# Designing a minibinder against a Bacillales 3D domain protein

The target is a 3D domain-containing protein from Bacillales, possibly just one domain of it. Its binding site combines several strands, the surrounding loops and a short stretch of helix.

Target sequence: NVSKEVTVTATAYSKEEPGMGHMTASGIDLNDNPRVIAVDPSVIPLGSRVYVEGYGEAIAADTGGAIKGNKIDVHLNSAQECYNWGVKQVKVQILD

The starting minibinder, 88 residues long: MSEDERMRRLARRVADRLERKLARARLSAAERRGVEIQIAGLRKFADTGEQSDADYGDTPAPNPLDLSGKEYYEVMLALRYADRLARR

A model of the two together, with the target as the first chain:
Amino acid sequence: NVSKEVTVTATAYSKEEPGMGHMTASGIDLNDNPRVIAVDPSVIPLGSRVYVEGYGEAIAADTGGAIKGNKIDVHLNSAQECYNWGVKQVKVQILD
Amino acid sequence: MSEDERMRRLARRVADRLERKLARARLSAAERRGVEIQIAGLRKFADTGEQSDADYGDTPAPNPLDLSGKEYYEVMLALRYADRLARR
Repeated sequence: NVSKEVTVTATAYSKEEPGMGHMTASGIDLNDNPRVIAVDPSVIPLGSRVYVEGYGEAIAADTGGAIKGNKIDVHLNSAQECYNWGVKQVKVQILD
Repeated sequence: MSEDERMRRLARRVADRLERKLARARLSAAERRGVEIQIAGLRKFADTGEQSDADYGDTPAPNPLDLSGKEYYEVMLALRYADRLARR
């Protein structure tokens, strides 16, 4: 069940980006499980299972220098999908 | 052209676009400061190839300059690329 709900700004990123590795900060291989978000761990702990409005279930498994506070980055498999996602406010439900 | 050079050129183009939009925008002090930090990081990378040490995530609004999805992604792409270079 939902233990917490936060509203965040959500952008998107892809393992296809120049210089991107396929291993997330917490050790998930994006080639095996691409349903990952990058988070600020002080807001959404790494390892959390989440439901992200417009994206679905995911694991909070990554971080980034530009992902602080109430901001997340959802992983998508291509740059075109990232363009289509854009930037938006979404609700994130942290699941128990 | 190398991947690094292409990304530096992207960062320069993105920074120029943000500056033009910022000059016309009516933003809160916090929003303006957040955009200025992003611009500074992009220009440092574009000019020197070095990562900015700025915290880019402290903006109070999701898209204060009303960027298109592609425009916003290019900002994030350039900032992420610069950040990854610091890890090599």

Every structure and every effect on binding described here comes from computation, not experiment. Each variant makes a few swaps in the template, the best design so far. Swaps always name binder residues.

## 1. E3N, G57Q and Y81H

What do E3N in helix 1, G57Q in a loop and Y81H in helix 3 do?

They make the design less likely to bind, by the model. Binder position 3 still touches target P18, and Q57 finds no steady partner. H81 trades tyrosine's packing against target P18 for a hydrogen bond to its backbone, while binder R80 loses its bond to the backbone of target A12. The new contacts may not repay such losses.

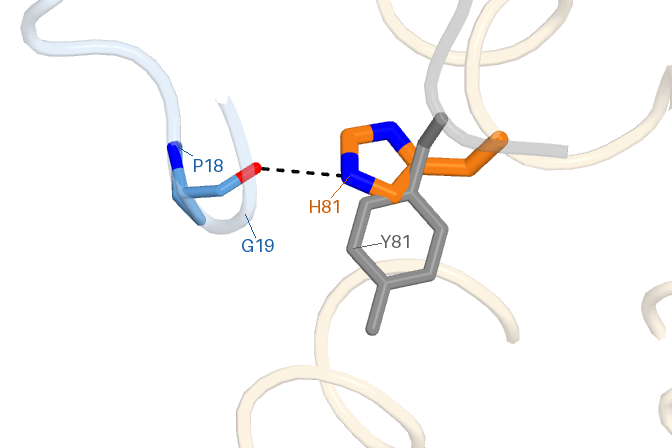
Y81H with target P18 and G19, showing the old side chain in gray, the new in orange and target residues in blue. Each close-up shows one of several predicted models, with close polar atoms joined by dashes; a bond that most other predictions lack is treated as absent in the text.

## 2. Q51F and G57P

How do the loop swaps Q51F and G57P fare?

The model rates this variant more likely to bind, and it becomes the template. Neither new residue holds a target contact, but binder Y56 now also rests against target G65. Proline restricts the backbone and might help position the loop, though either swap could be responsible.

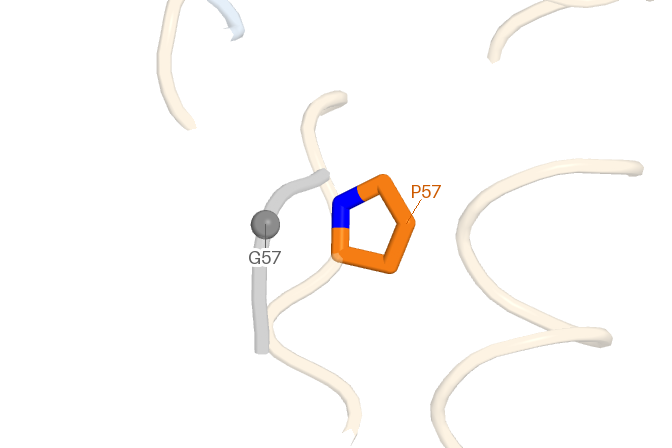
G57P, with the old binder laid onto the new pose and no target residue near enough to draw.

## 3. E3M and Y73K

What follows from E3M with Y73K?

Predicted binding becomes far less likely. In the template, E3 touches target P18, while Y73 in helix 3 hydrogen-bonds to target E17 and lies against target A79, C82 and Y83. The variant cannot be placed reliably, so its contacts are unknown. Flexible, charged lysine may suit this partly nonpolar patch poorly.

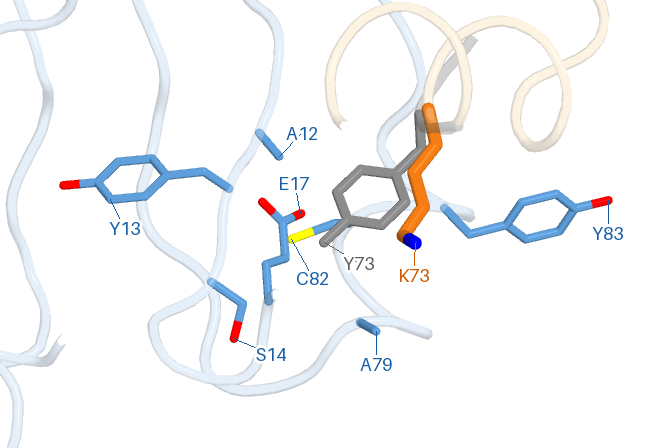
Y73K among target E17, A79, C82 and Y83.

## 4. Y56L and M76E

What happens with Y56L in the loop and M76E in helix 3?

By the model, the variant is about as likely to bind, and the template stays. L56 keeps contact with target G65 but loses target A66. Where methionine only grazes the target, E76 forms a salt bridge with target K71. A loss and a gain may cancel, or both may matter little.

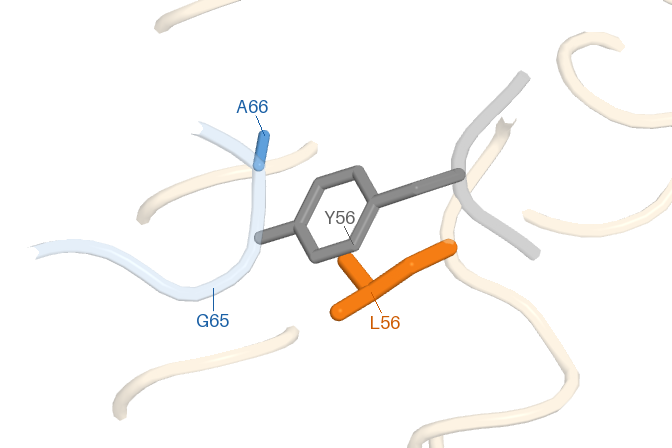
Y56L beside target G65 and A66.

## 5. P60D, Y73Q and D83R

How does the template respond to P60D, Y73Q and D83R?

It becomes much less likely to bind in the model, and no dependable pose emerges. Loop residue P60 has no steady contact to lose. The helix 3 swaps, however, remove the tyrosine bonded to target E17 and the aspartate bonded to the backbone of target G65, and either loss could matter.

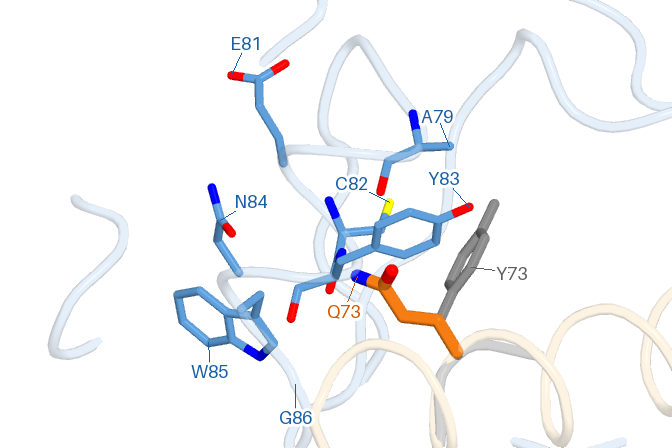
Y73Q laid onto the earlier pose, near target C82, Y83 and G86.

## 6. E3K, Y73R and R80K

What comes of E3K, Y73R and R80K?

The model finds binding far less likely and cannot settle on a pose. The template's R80, in helix 3, forms salt bridges with target E17 and D73, rests on target Y13 and bonds to the backbone of target A12. Lysine keeps the charge but lacks arginine's broad array of hydrogen-bond donors. That is a plausible cost, although the other swaps may contribute.

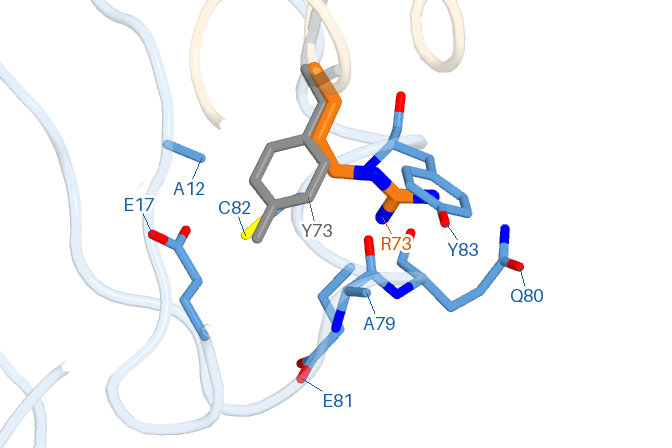
Y73R laid onto the earlier pose, near target E17, C82 and Y83.

## 7. K70M and L77W

What is the effect of K70M and L77W, both in helix 3?

This variant is far less likely to bind, by the model. M70 touches target Y83 as lysine does, and W77 keeps leucine's contact with target E17 while also reaching target P18. These contacts do not explain the drop.

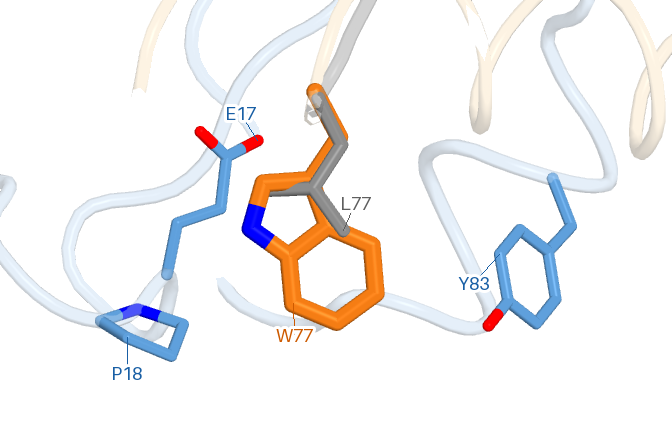
L77W with target E17, P18 and Y83.

## 8. K44R, Y56D and K70Q

Where do K44R, Y56D and K70Q lead?

They lead to a design predicted to be much less likely to bind. Position 44 in binder helix 2 remains without a partner, and Q70 still meets target Y83. D56 loses tyrosine's packing against target G65 and A66, suggesting that a short, charged side chain covers this loop poorly.

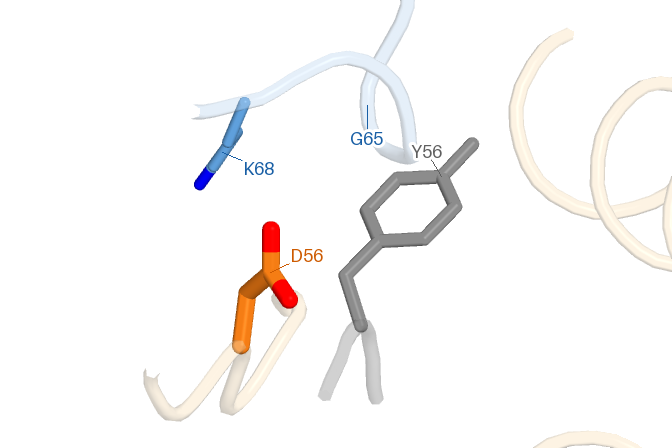
Y56D near target G65 and K68, with the old binder laid onto the new pose.

## 9. R17E, A54G and L79F

What about R17E in helix 1, A54G in the loop and L79F in helix 3?

Binding is more likely, according to the model, and all three carry forward. None touches the target steadily before or after. Elsewhere, binder Y56 exchanges its contact with target G65 for a hydrogen bond to target K71, and binder M76 settles against target T11. The benefit may therefore be indirect.

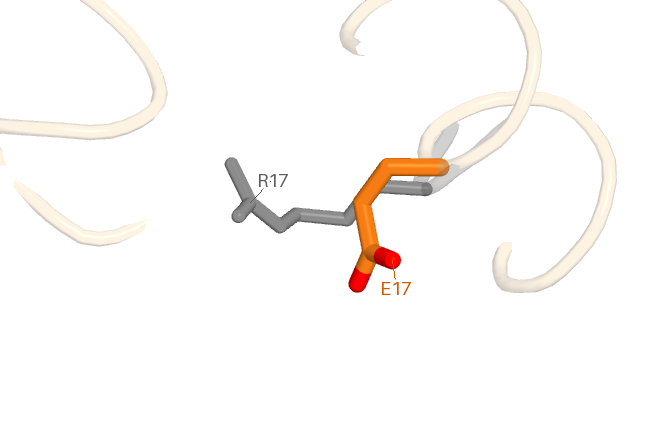
The binder's R17E swap, with no target residue close enough to draw.

## 10. R80I, D83L and R87I

What if R80I, D83L and R87I put nonpolar side chains along helix 3?

The modelled chance of binding falls sharply, and the binder's placement becomes uncertain. Binder R87 only brushes the target here, but R80 pairs with target E17 and D73, and binder D83 bonds to target G65. Hydrocarbon side chains cannot supply these polar interactions, which probably accounts for the fall.

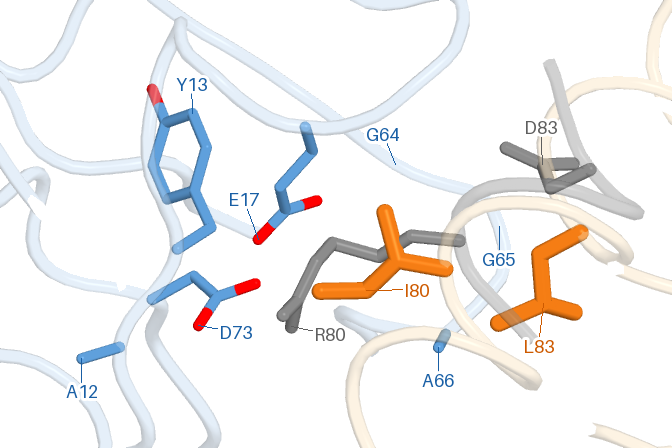
R80I and D83L laid onto the earlier pose, near target E17, G65 and D73.

## 11. L77H and R80M

How do L77H and R80M compare with the template?

Together they leave the design far less likely to bind, by the model. H77 keeps contact with target E17 and adds target M20. M80 lies against target M20, G64 and I67, giving up both of arginine's salt bridges, and binder R84 also loses its bridge to target E17. Nonpolar packing seems a poor substitute for pairing with these acids.

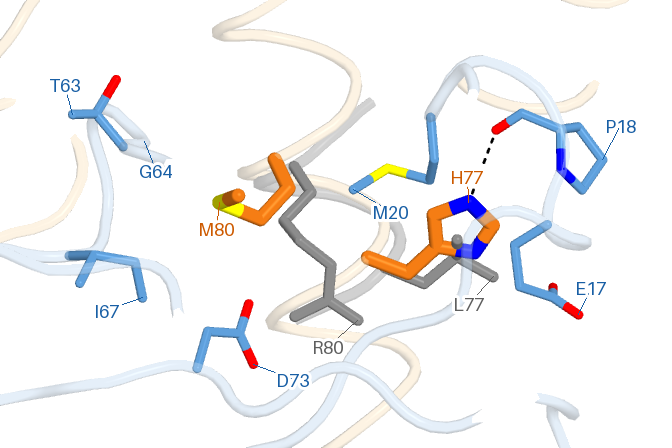
R80M and L77H among target E17, M20, G64, I67 and D73.

## 12. V35I and K44R

What do V35I and K44R do in helix 2?

The predicted likelihood of binding hardly moves, so the template is kept. Both swaps preserve side-chain character, and neither position has a lasting target contact before or after.

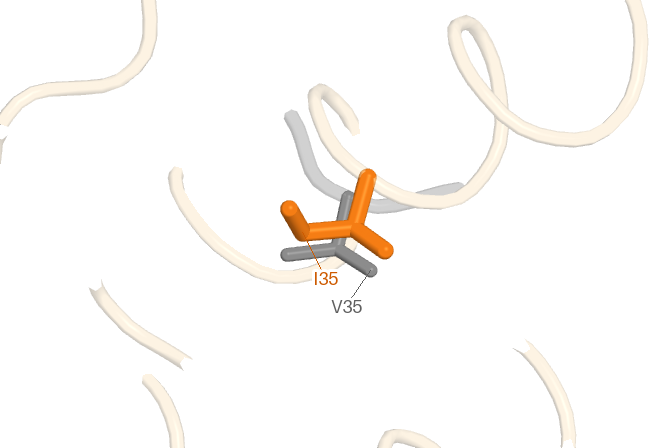
V35I, with no target residue within drawing distance.

## 13. A30E, Q38E and Y73N

What results from A30E and Q38E in helix 2, together with Y73N?

The model judges the variant more likely to bind, making it the new template. Neither glutamate engages the target. N73 keeps contact with target Y83 but gives up tyrosine's contacts with target E17 and C82. Meanwhile, binder F51 reaches target G65, binder P60 meets target K68, and binder Y72 hydrogen-bonds to target K71. The smaller residue may let the binder seat differently, though its effect is not isolated.

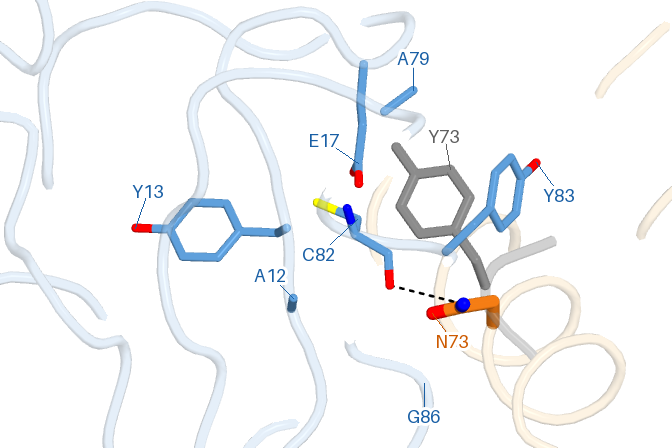
Y73N with target E17, C82 and Y83.

## 14. Y56D, Y72M and N73Q

How does a variant with Y56D, Y72M and N73Q fare?

It is far less likely to bind, the model predicts. D56 still touches target A66, and M72 in helix 3 still touches target T11 and V87, but both tyrosine hydrogen bonds to target K71 disappear. Q73 adds a bond to the backbone of target A12, apparently without compensating.

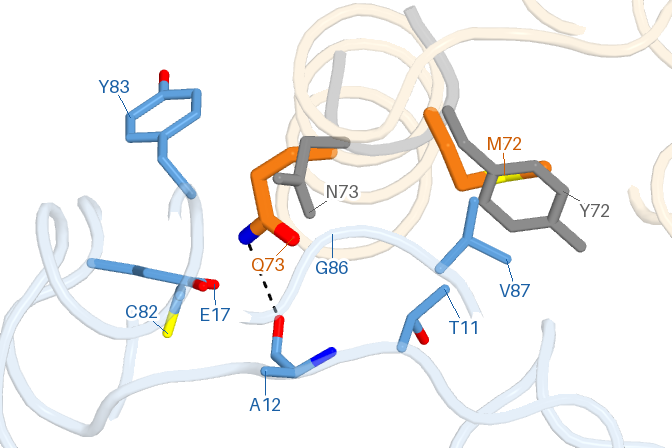
Y72M and N73Q near target T11, A12, C82, Y83 and V87.

## 15. F51M, N73F and R84K

What follows from F51M, N73F and R84K?

Binding is less likely in the model. F73 reaches beyond target Y83 to target E17, A79 and C82, and K84 preserves the contact with target M20. However, M51 leaves target G65, and binder Y56 and Y72 lose their bonds to target K71. The larger ring might shift the binder at their expense.

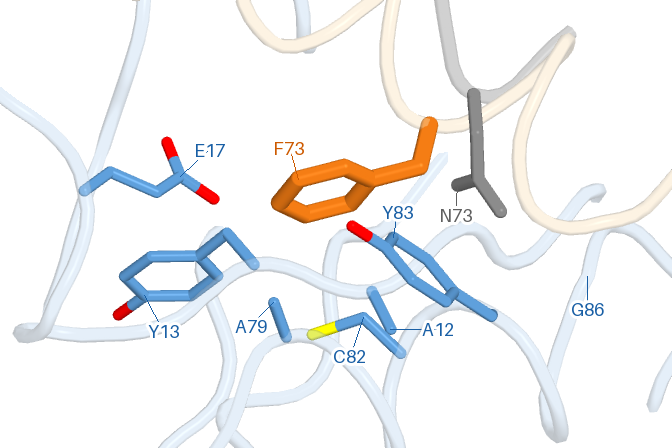
N73F among target E17, A79, C82 and Y83.

## 16. P57E, Y72F and F79I

What is the effect of P57E, Y72F and F79I?

By the model, the design becomes much less likely to bind. F72 still covers target T11 and V87 but lacks the hydroxyl that bonds to target K71. I79 only skims target A66, where phenylalanine packs, and E57 has no steady partner. Losing the hydroxyl, the ring at binder position 79 or proline's rigidity could each contribute.

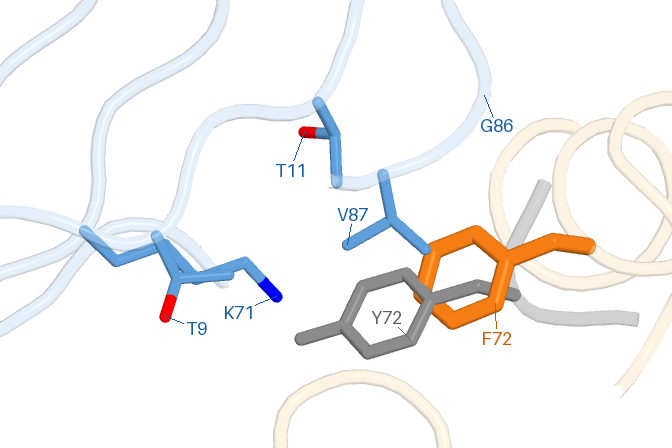
Y72F with target T11, K71 and V87.

## 17. P60D and N73Q

What happens when P60D accompanies N73Q?

The computed likelihood of binding drops steeply. D60 loses proline's packing against target K68. Q73 gains hydrogen bonds to the backbones of target A12, C82 and G86, yet binder F79 leaves target A66 and binder R87 loses its bond to target T63. Extra bonds in one place may cost fit elsewhere.

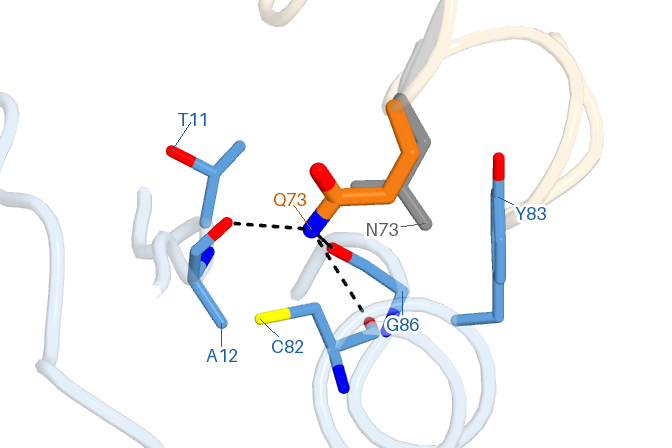
N73Q near target A12, C82, Y83 and G86.

## 18. N73Y, L77H and R84W

Where do N73Y, L77H and R84W leave the design?

It is less likely to bind, according to the model. Y73 recovers its hydrogen bond to target E17, H77 keeps touching that residue, and binder position 84 moves from target M20 to G19. The bonds from binder R80 to target A12 and from binder R87 to target T63 are lost, which may outweigh the additions.

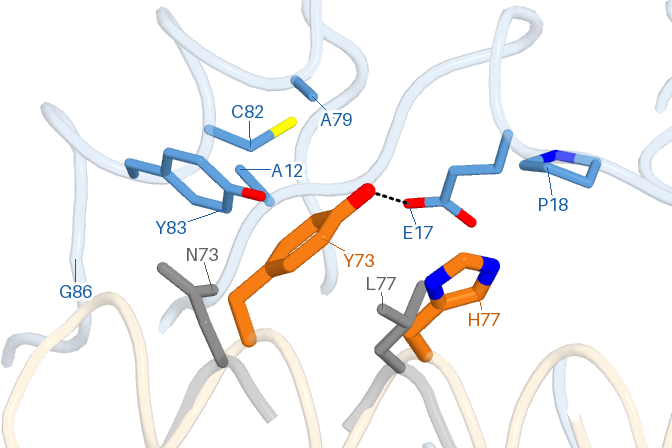
N73Y and L77H with target E17, P18, C82 and Y83.

## 19. R80T, D83H and R87N

What comes of R80T, D83H and R87N?

The model makes binding far less likely and offers no trustworthy pose. In the template, these positions supply salt bridges to target E17 and D73 and hydrogen bonds to target A12, G65 and T63. The replacements are polar too, which suggests that charge and reach matter as well.

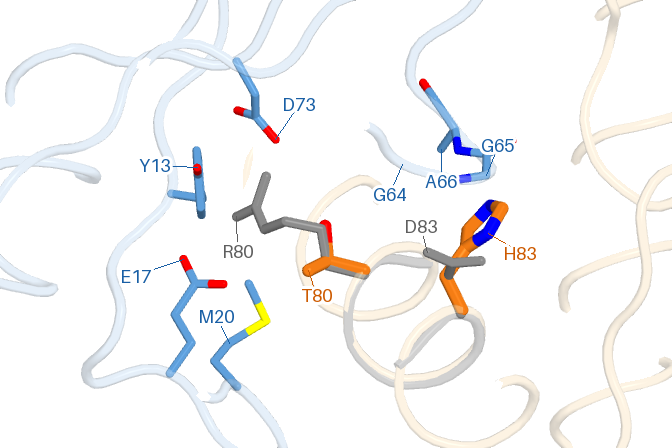
R80T and D83H laid onto the earlier pose, near target Y13, E17, G65 and D73.

## What does this target want from a binder?

The best design is variant 13, which carries R17E, A30E, Q38E, Q51F, A54G, G57P, Y73N and L79F. By the model, it is far more likely to bind than the start, and its interface is confidently predicted.

Final sequence: MSEDERMRRLARRVADELERKLARARLSAEERRGVEIEIAGLRKFADTGEFSDGDYPDTPAPNPLDLSGKEYNEVMLAFRYADRLARR

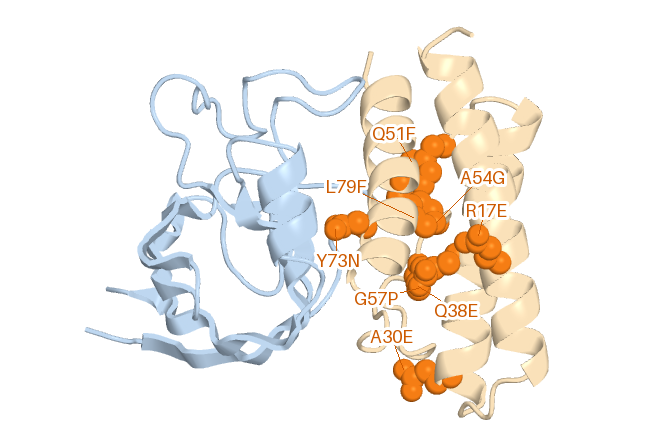
The final complex, with the target pale blue, the binder pale orange and side chains that differ from the start as orange spheres.

The predictions favor an interface carried by helix 3, although the swaps come in groups, so each preference is an inference. At its center, binder R80 pairs with target E17 and D73, and every variant that replaces it fares far worse. Nearby, binder D83 and R87 hydrogen-bond to the target loop at G65 and T63.

The model also favors tyrosines at binder positions 56 and 72, whose rings pack while their hydroxyls reach target K71. Compact asparagine suits binder position 73, beside target Y83. Binder L77 and Y81 cover the target loop from E17 to G19, while binder F51, F79 and P60 rest on target G65, A66 and K68, respectively.

The predictions argue against aspartate at binder positions 56 and 60, lysine, arginine or glutamine at 73, and tryptophan or histidine at 77. They favor keeping this spread of contacts over adding more at any one spot.